# Fitting a minibinder to a basic helix of tRNA (guanine-N(7)-)-methyltransferase

A surface crowded with arginine and lysine poses an awkward problem: the charged tips need water or a polar partner, while the long stems offer nonpolar surface. This site on a Planctomycetaceae tRNA (guanine-N(7)-)-methyltransferase combined a helix of such residues with an N-terminal loop rich in glutamine and proline.

Target sequence: MQQQPPAIDLRPWFIVLDELEPVANWADYFGNDNPVHLDIGCGRGLFLTNSSEAHPDVNYLGMEVDYREGRRTAKKLKRSEQPNARVWGGDAKYALRKLAPEASVERAYVLFPDPWWKKRHRKRRLFDEEFIELMCRVLIPGGELHSHTDVPEYFEVIRSLMHHHPRFEFLYTPEESEPKHDMDYLTGFERKARRKGTGISRGVWRFVG

Starting minibinder, 79 residues: MDELAALFAAGSSLSLEDQRQLRAEFADEYFYFPLKRAPTEEEVDRAFRRFVRYYRRNYGNNVDIDDFEDALDEWLEEQ

Predicted starting complex, target first:
């Protein structure tokens, strides 16, 4: 009989939402009191892996609906045995509504969200009024929402939503002058955009409470 | 397994453990995830050798994880 190779074990770096209980507090979940940063739509994990390696004093939680992509992120985390990063496989809005504790997150990153160009697909867009209310639920007062995109039309939607929400204020547009800065925000989409010379729109907003 | 682990060594700085890990990651995406069944070691070896030849031809002997994932996307689309 042929021997079967073992399936790759990605725990604790990858867990599907159906297998999670609501998190009462991040300190019990991560085993430390580090601040928590979210990478919403973490894709194949370039930002999450680089950031968690660069900032061992911060806990990173990726959320990715595409299990193949979320598993790729977890595989990178497993290779470096990162203790301060996890990936939740599933719908980010469900996770933010049902599983993440309120007023607990220092920063949320939404990097290169899918624009869903066709009208029939636009309901798949992450950035809508529900998402912003969920950010209000999970961010601490003074916490930040960061977003980057190479799709100017989508950035106008993002900016309009954030401008009209009374509980957020615009802080700044991150600069691109530092090589380390590029690595901190670099994703698969950002890497492709830079190869093509496509402009990147960036914004940081603060949750006022 | 030992014979497969040498596929990248002919110009690669990857450790044997790194090569085993890459093989396991390939099997996850090529067999476990899409087929919902466990493959045999021989099935994995055969498929991984074909993928490694594709990778070396198109990306060379240096393995960057992002290139590995790009190559795997291309390979899976063609399968």
């Amino acid at each position: 009989m042929q021997q079967q190779p073992p399936a790759i074990d990605l725990r604790p770096w990858f867990i599907v939402l159906d297998e999670l209980e609501p998190v009462a507090n991040w300190a019990d979940y991560f085993g430390n009191d580090n601040p928590v940063h979210l990478d919403i739509g973490c894709g194949r994990g370039l930002f999450l892996t680089n950031s968690s390696e660069a900032h061992p004093d911060v806990n990173y939680l990726g959320m990715e609906v595409d299990y193949r992509e979320g598993r790729r992120t977890a595989k990178k985390l497993k290779r470096s045995e990162q203790p301060n990063a996890r990936v939740w496989g599933g719908d980010a809005k469900y996770a933010l509504r049902k599983l993440a504790p309120e007023a607990s997150v220092e920063r949320a990153y939404v990097l290169f969200p899918d624009p869903w160009w066709k009208k029939r697909h636009r309901k798949r867009r992450l950035f809508d009024e529900e998402f912003i209310e969920l950010m209000c639920r999970v961010l601490i007062p003074g916490g930040e929402l960061h977003s980057h995109t190479d799709v100017p039309e989508y950035f106008e939607v993002i900016r309009s939503l954030m401008h009209h929400h009374p509980r957020f204020e615009f802080l700044y547009t991150p600069e691109e002058s530092e090589p380390k800065h590029d690595m901190d925000y670099l994703t698969g989409f950002e890497r492709k955009a830079r190869r093509k010379g496509t402009g990147i729109s960036r914004g940081v907003w603060r949750f006022v409470g | 397994m030992d014979e497969l682990a040498a596929l990248f060594a002919a110009g690669s700085s990857l450790s044997l453990e790194d090569q085993r890990q890459l093989r396991a990651e390939f099997a996850d995406e090529y067999f476990y995830f899409p087929l919902k069944r466990a493959p045999t070691e021989e099935e994995v070896d055969r498929a991984f050798r074909r993928f490694v030849r594709y990778y070396r031809r198109n990306y060379g002997n240096n393995v960057d994880i992002d290139d590995f994932e790009d190559a795997l996307d291309e390979w899976l689309e063609e399968q």

Every structure and every change in binding described here was computed, not measured.

In the starting model, binder helix 1 set E25, D28 and E29 against target R68, R71, R72, K75 and R79, while helix 3 presented acids to target R44, R72 and K76. Each trial mutated the best design so far, the incumbent, and was compared with it.

## Helices 1 and 3 against the basic face

Trial 1, applying E29D/E69W/L76E to the starting design, was predicted to favor binding strongly. On helix 1, the shorter D29 kept the salt bridges to target R68 and R72 but gave up K75. On helix 3, W69 traded salt bridges with target R44 and K76 for packing against R72 and K75, whose long side chains suit an indole ring. Binder E76 paired with target R68, which leucine had only grazed.

Elsewhere, binder D28 gained a hydrogen bond to the backbone of target I8, while binder Y32 and E41 lost theirs to the same loop. No single mutation could be credited, and all three were carried forward.

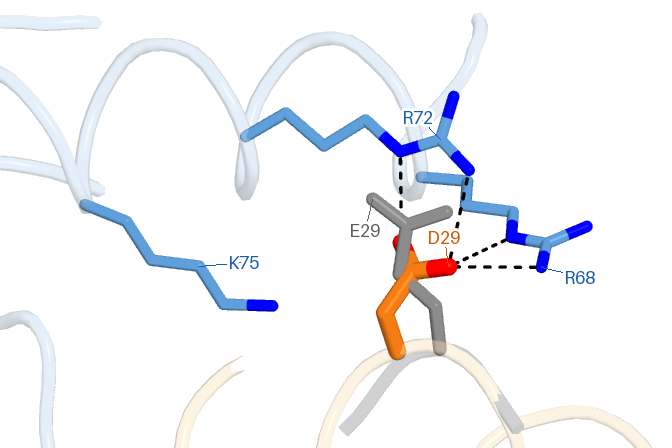
E29D beside target R68, R72 and K75, with the old side chain in gray, the new one in orange and target residues in blue. These views use one predicted model apiece and draw its polar contacts as dashes; a bond that most other predictions lack is treated as absent in the text.

When trial 2 put D28E/Y32A/E76L into the binder, predicted affinity fell sharply. The variant could not be placed reliably, so only the old contacts offered clues. Binder D28 had bridged target R71 and K75 while holding the I8 backbone, a geometry that an extra methylene might spoil. The other mutations removed a ring resting on target P6 and the acid paired with target R68.

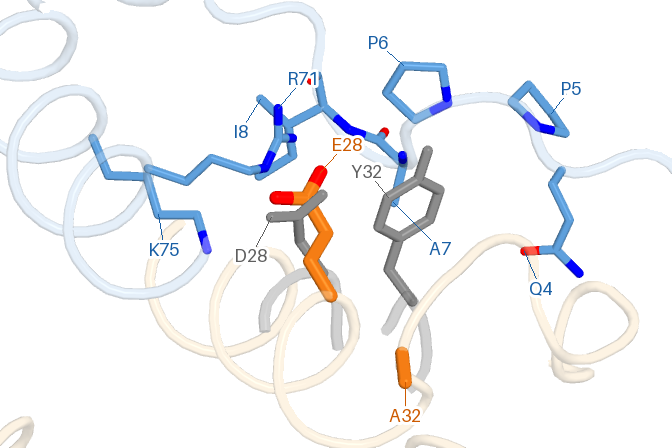
D28E and Y32A laid onto the incumbent's pose, near target Q4 to I8, R71 and K75.

Binding-wise, the I65F/W69L variant of trial 3 was predicted to be impaired. Binder F65 extended the packing at that position from target K76 to K75 and R79. Binder L69 lay against target R44 and R72, with a backbone hydrogen bond to R44, but no longer reached K75. Losing the broad indole may have outweighed these gains, although phenylalanine could also have been a poor fit among the charges.

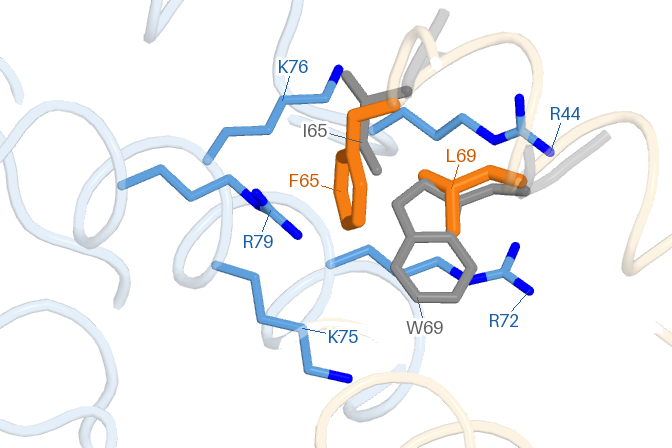
I65F and W69L among target R44, R72, K75, K76 and R79.

## The acidic stripe of helix 1

Trial 4, E25Y/D29M: a much worse binder by prediction, with no dependable bound arrangement. Binder E25 had formed a salt bridge with target R79, and binder D29 with target R68 and R72. Neither replacement carried a charge, so those arginines probably lost compensation that packing could not supply.

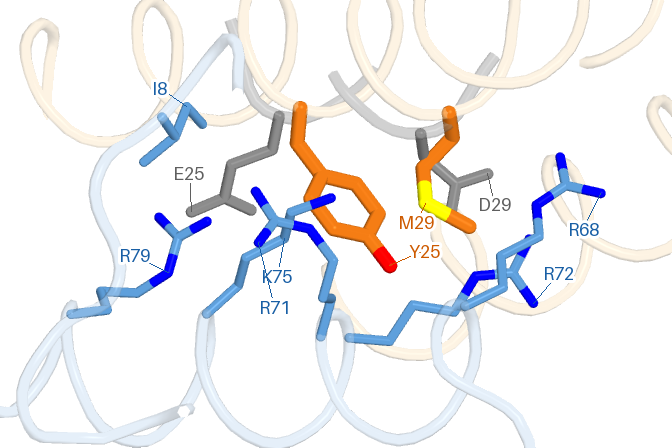
E25Y and D29M superimposed on the incumbent's pose, with target I8, R68, R72, K75 and R79.

Applied to the incumbent in trial 5, D28M/D29Q/D73Q heavily disfavored modelled binding and left the docking uncertain. Between them, these aspartates had engaged target R44, R68, R71, R72 and K75. Glutamine could still hydrogen-bond, and D73Q should have eased repulsion from the target's nearby E69, but apparently neither made up for the lost ion pairs.

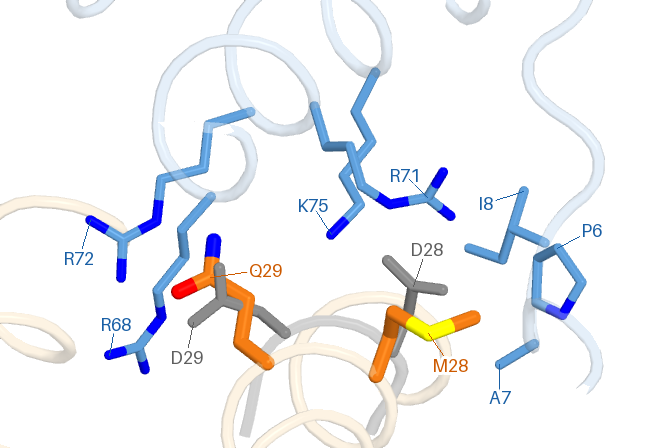
D28M and D29Q overlaid on the incumbent's pose, facing target I8, R68, R71, R72 and K75.

## The aromatic end of helix 1

When Y30Q/Y32R went into the binder in trial 6, computed affinity dropped steeply, and no convincing complex emerged. Binder Y30 had only brushed target R68, whereas binder Y32 had rested on target P6. Removing both rings while adding positive charge near a basic surface may have been too much at once.

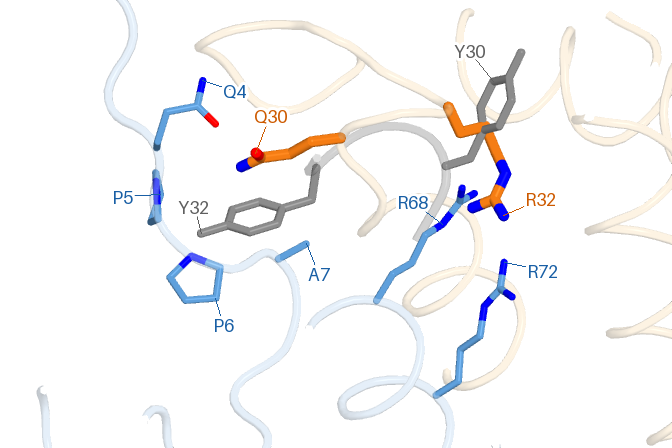
Y32R and Y30Q laid onto the incumbent's pose, with target Q4 to A7, R68 and R72.

In predicted binding, the L22I/Y32R/F33W variant of trial 7 was essentially unchanged, and it was not kept. Binder position 22 stayed at the fringe of target R79. Binder R32 gave up target P6 and approached the like charge of R71, while binder W33 added target Y67 to its packing on R71. The larger ring may have offset the repulsion; in any case, arginine at 32 was tolerable in this company.

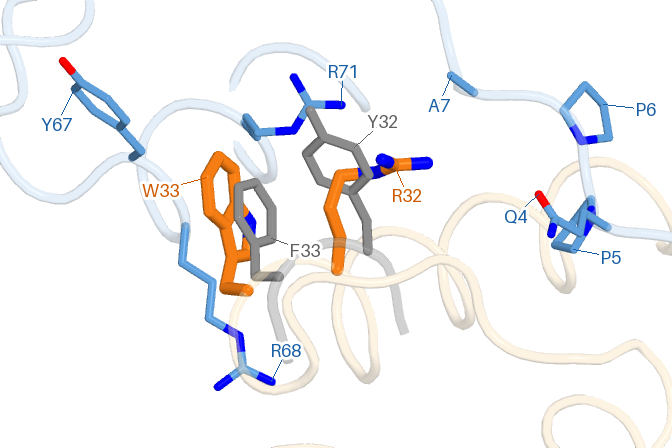
Y32R and F33W near target Q4 to A7, Y67, R68 and R71.

Trial 8, Y30Q/F33Y: a worse predicted binder. Binder Q30 remained peripheral, and binder Y33 packed against target Y67 and R71, hydrogen-bonding to the latter. But the whole binder shifted, gaining contacts with the target's N-terminal loop while its I65 and D66 lost their hold on target K76. That shift plausibly cost more than the new hydrogen bonds returned.

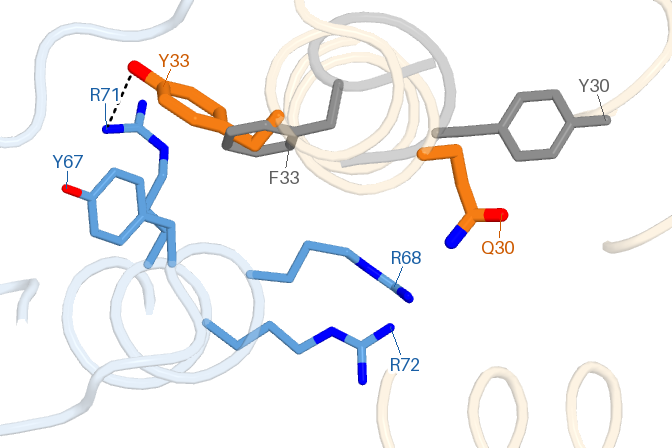
F33Y and Y30Q beside target Y67, R68, R71 and R72.

Applied to the incumbent in trial 9, Y32F/R37Y/E76D was predicted to disfavor binding greatly, with no trustworthy placement. Binder Y32 had packed on target P6, and binder R37 had scarcely met target Q4. Shortening binder E76 might have pulled its carboxylate away from target R68, but the old contacts did not explain so large a loss.

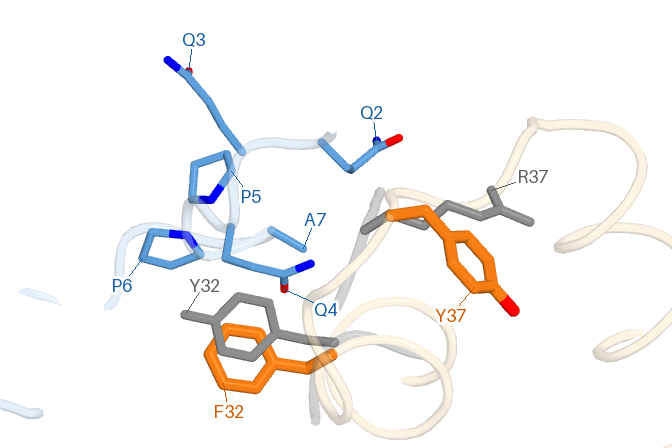
Y32F and R37Y superimposed on the incumbent's pose, along target Q2 to A7.

## Around target R79 and I8

When trial 10 introduced L35K/I65D, predicted affinity for the target rose. On helix 3, I65 had leaned on target K76; D65 instead formed a salt bridge with target R79, although neighboring binder D66 lost its bridge to K76. Binder position 35 made no lasting target contact before or after. The new acid was thus the likelier cause, though it was not tested alone. Both mutations joined the incumbent.

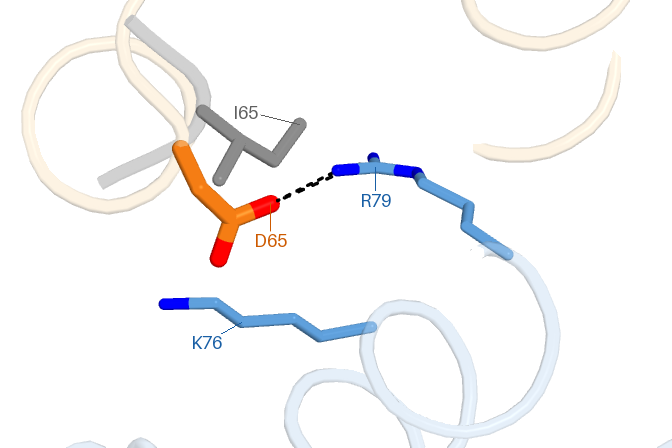
I65D with target K76 and R79.

Binding-wise, the A10D/A24L variant of trial 11 was computed to be about the same. Binder L24 packed against target I8, which alanine had hardly reached, and binder E41 picked up target Q3 and P5. Binder loop position 10 had no steady partner as either residue. The extra packing brought no evident net benefit, and the incumbent stayed.

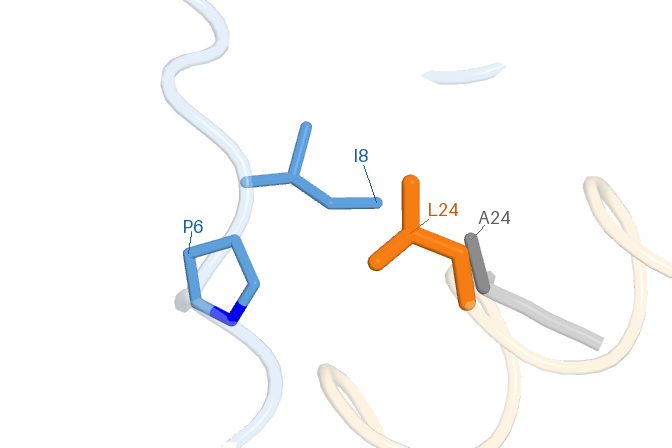
A24L next to target P6 and I8.

Trial 12, A24L/F33S/L72I: no real change in predicted binding, and nothing carried forward. Binder L24 again met target I8, and binder I72 remained marginal. Binder S33 kept contact with target R68 but lost the ring's packing on R71. Either gain and loss cancelled, or neither mattered much.

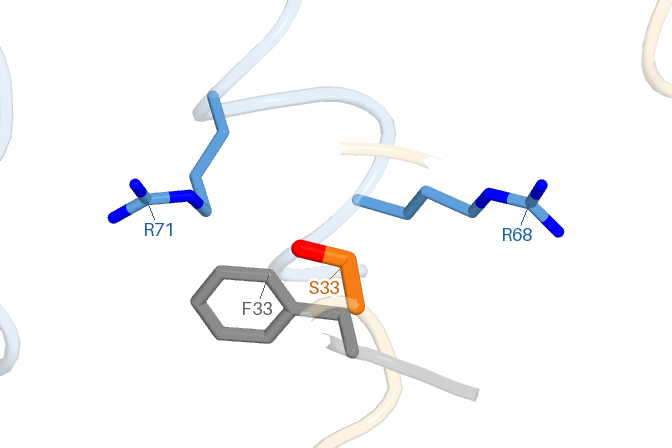
F33S beside target R68 and R71.

Applied to the incumbent in trial 13, E25L/D28S/D66L strongly disfavored predicted binding, leaving no reliable complex. Binder D66 had by then only skimmed target R44 and R191. Binder E25 and D28, however, had supplied salt bridges to target R71, K75 and R79 and packed around I8, so their loss seemed the more probable cause.

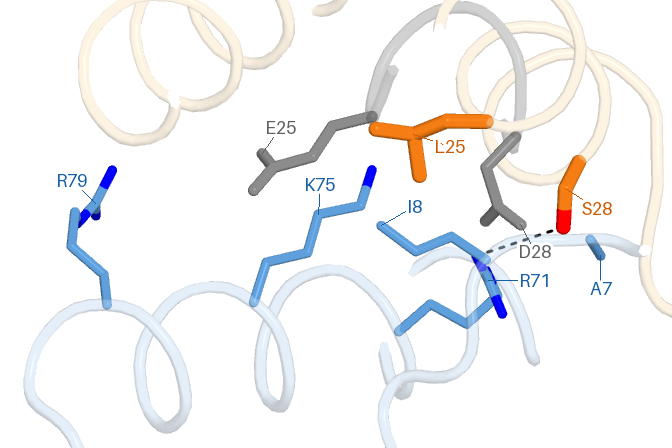
D28S and E25L with target A7, I8, R71, K75 and R79.

## Helix 1 and the loop beyond it

When E25A/A38K was put into the binder in trial 14, expected affinity fell a long way, and the binding mode became uncertain. Alanine could not reproduce the salt bridge from binder E25 to target R79. Binder A38 had lain at the edge of target Q4 and P5, and lysine there may have contributed, but the result echoed the earlier variants lacking E25.

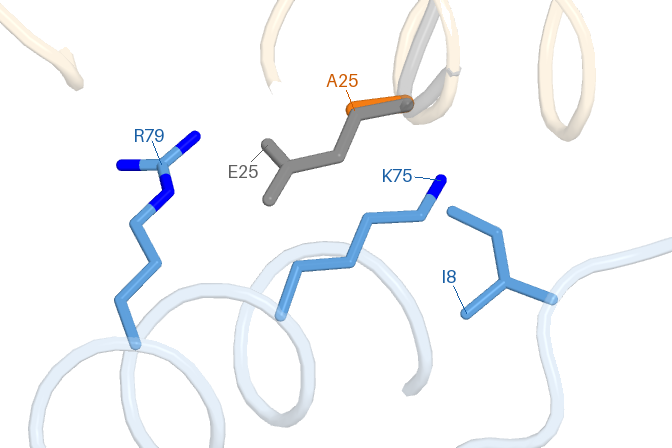
E25A laid onto the incumbent's pose, with target I8, K75 and R79.

In modelled binding, the A24L/P34K/A38R variant of trial 15 was improved, and all three mutations were kept. Binder R38 reached from its loop to pack against and hydrogen-bond with target Q4, a neutral partner well suited to a guanidinium group. Binder L24 took up packing on target I8 as binder E25 relinquished it. Binder K34 only grazed target R68, though replacing proline might have relaxed helix 1. Since A24L had appeared in two neutral variants, the other mutations were the likelier contributors, but neither was isolated.

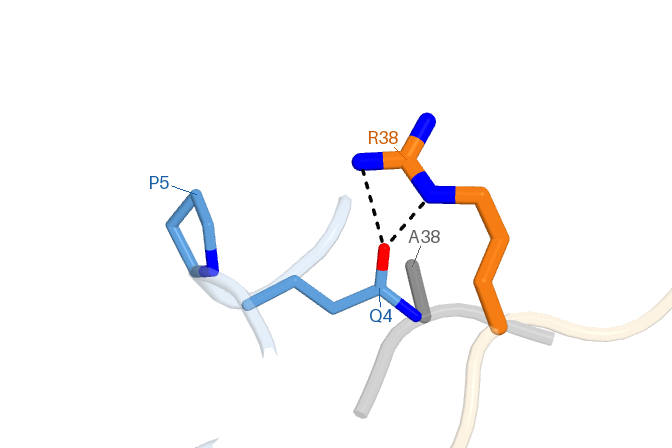
A38R beside target Q4 and P5.

## The assembled interface

The best design overall came from trial 15. It carried A24L/E29D/P34K/L35K/A38R/I65D/E69W/L76E and was predicted to bind far better than the start, with a confidently modelled interface.

Final sequence: MDELAALFAAGSSLSLEDQRQLRLEFADDYFYFKKKRRPTEEEVDRAFRRFVRYYRRNYGNNVDDDDFWDALDEWEEEQ

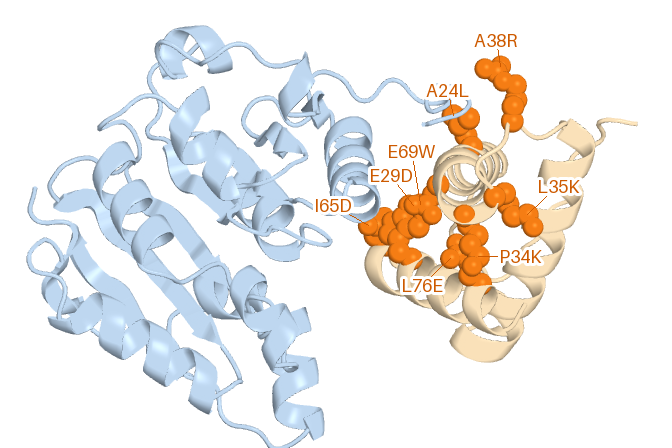
The whole final complex, with the target in pale blue, the binder in pale orange and side chains that differ from the start as orange spheres.

Above all, the predictions favored carboxylates matched to the target's basic residues. On binder helix 1, that meant E25 for target R79, D28 for target R71, K75 and the loop backbone, and D29 for target R68 and R72. On helix 3, it meant D65 for target R79, D70 and D73 around target R44 and R72, and E76 for target R68.

Among these acids, the favored design placed a broad aromatic at binder position 69, across the arginine and lysine side chains. It met the target's N-terminal loop with leucine at 24, tyrosine at 32 and a long hydrogen-bond donor at 38. Binder position 33 appeared permissive, accepting tryptophan or serine in neutral variants.

The predictions argued most consistently against stripping the acids from binder positions 25, 28 and 29. Combinations that lengthened D28 or replaced Y30, W69 or E76 also fared poorly, although mutations always came in groups, so each single-position preference remained an inference.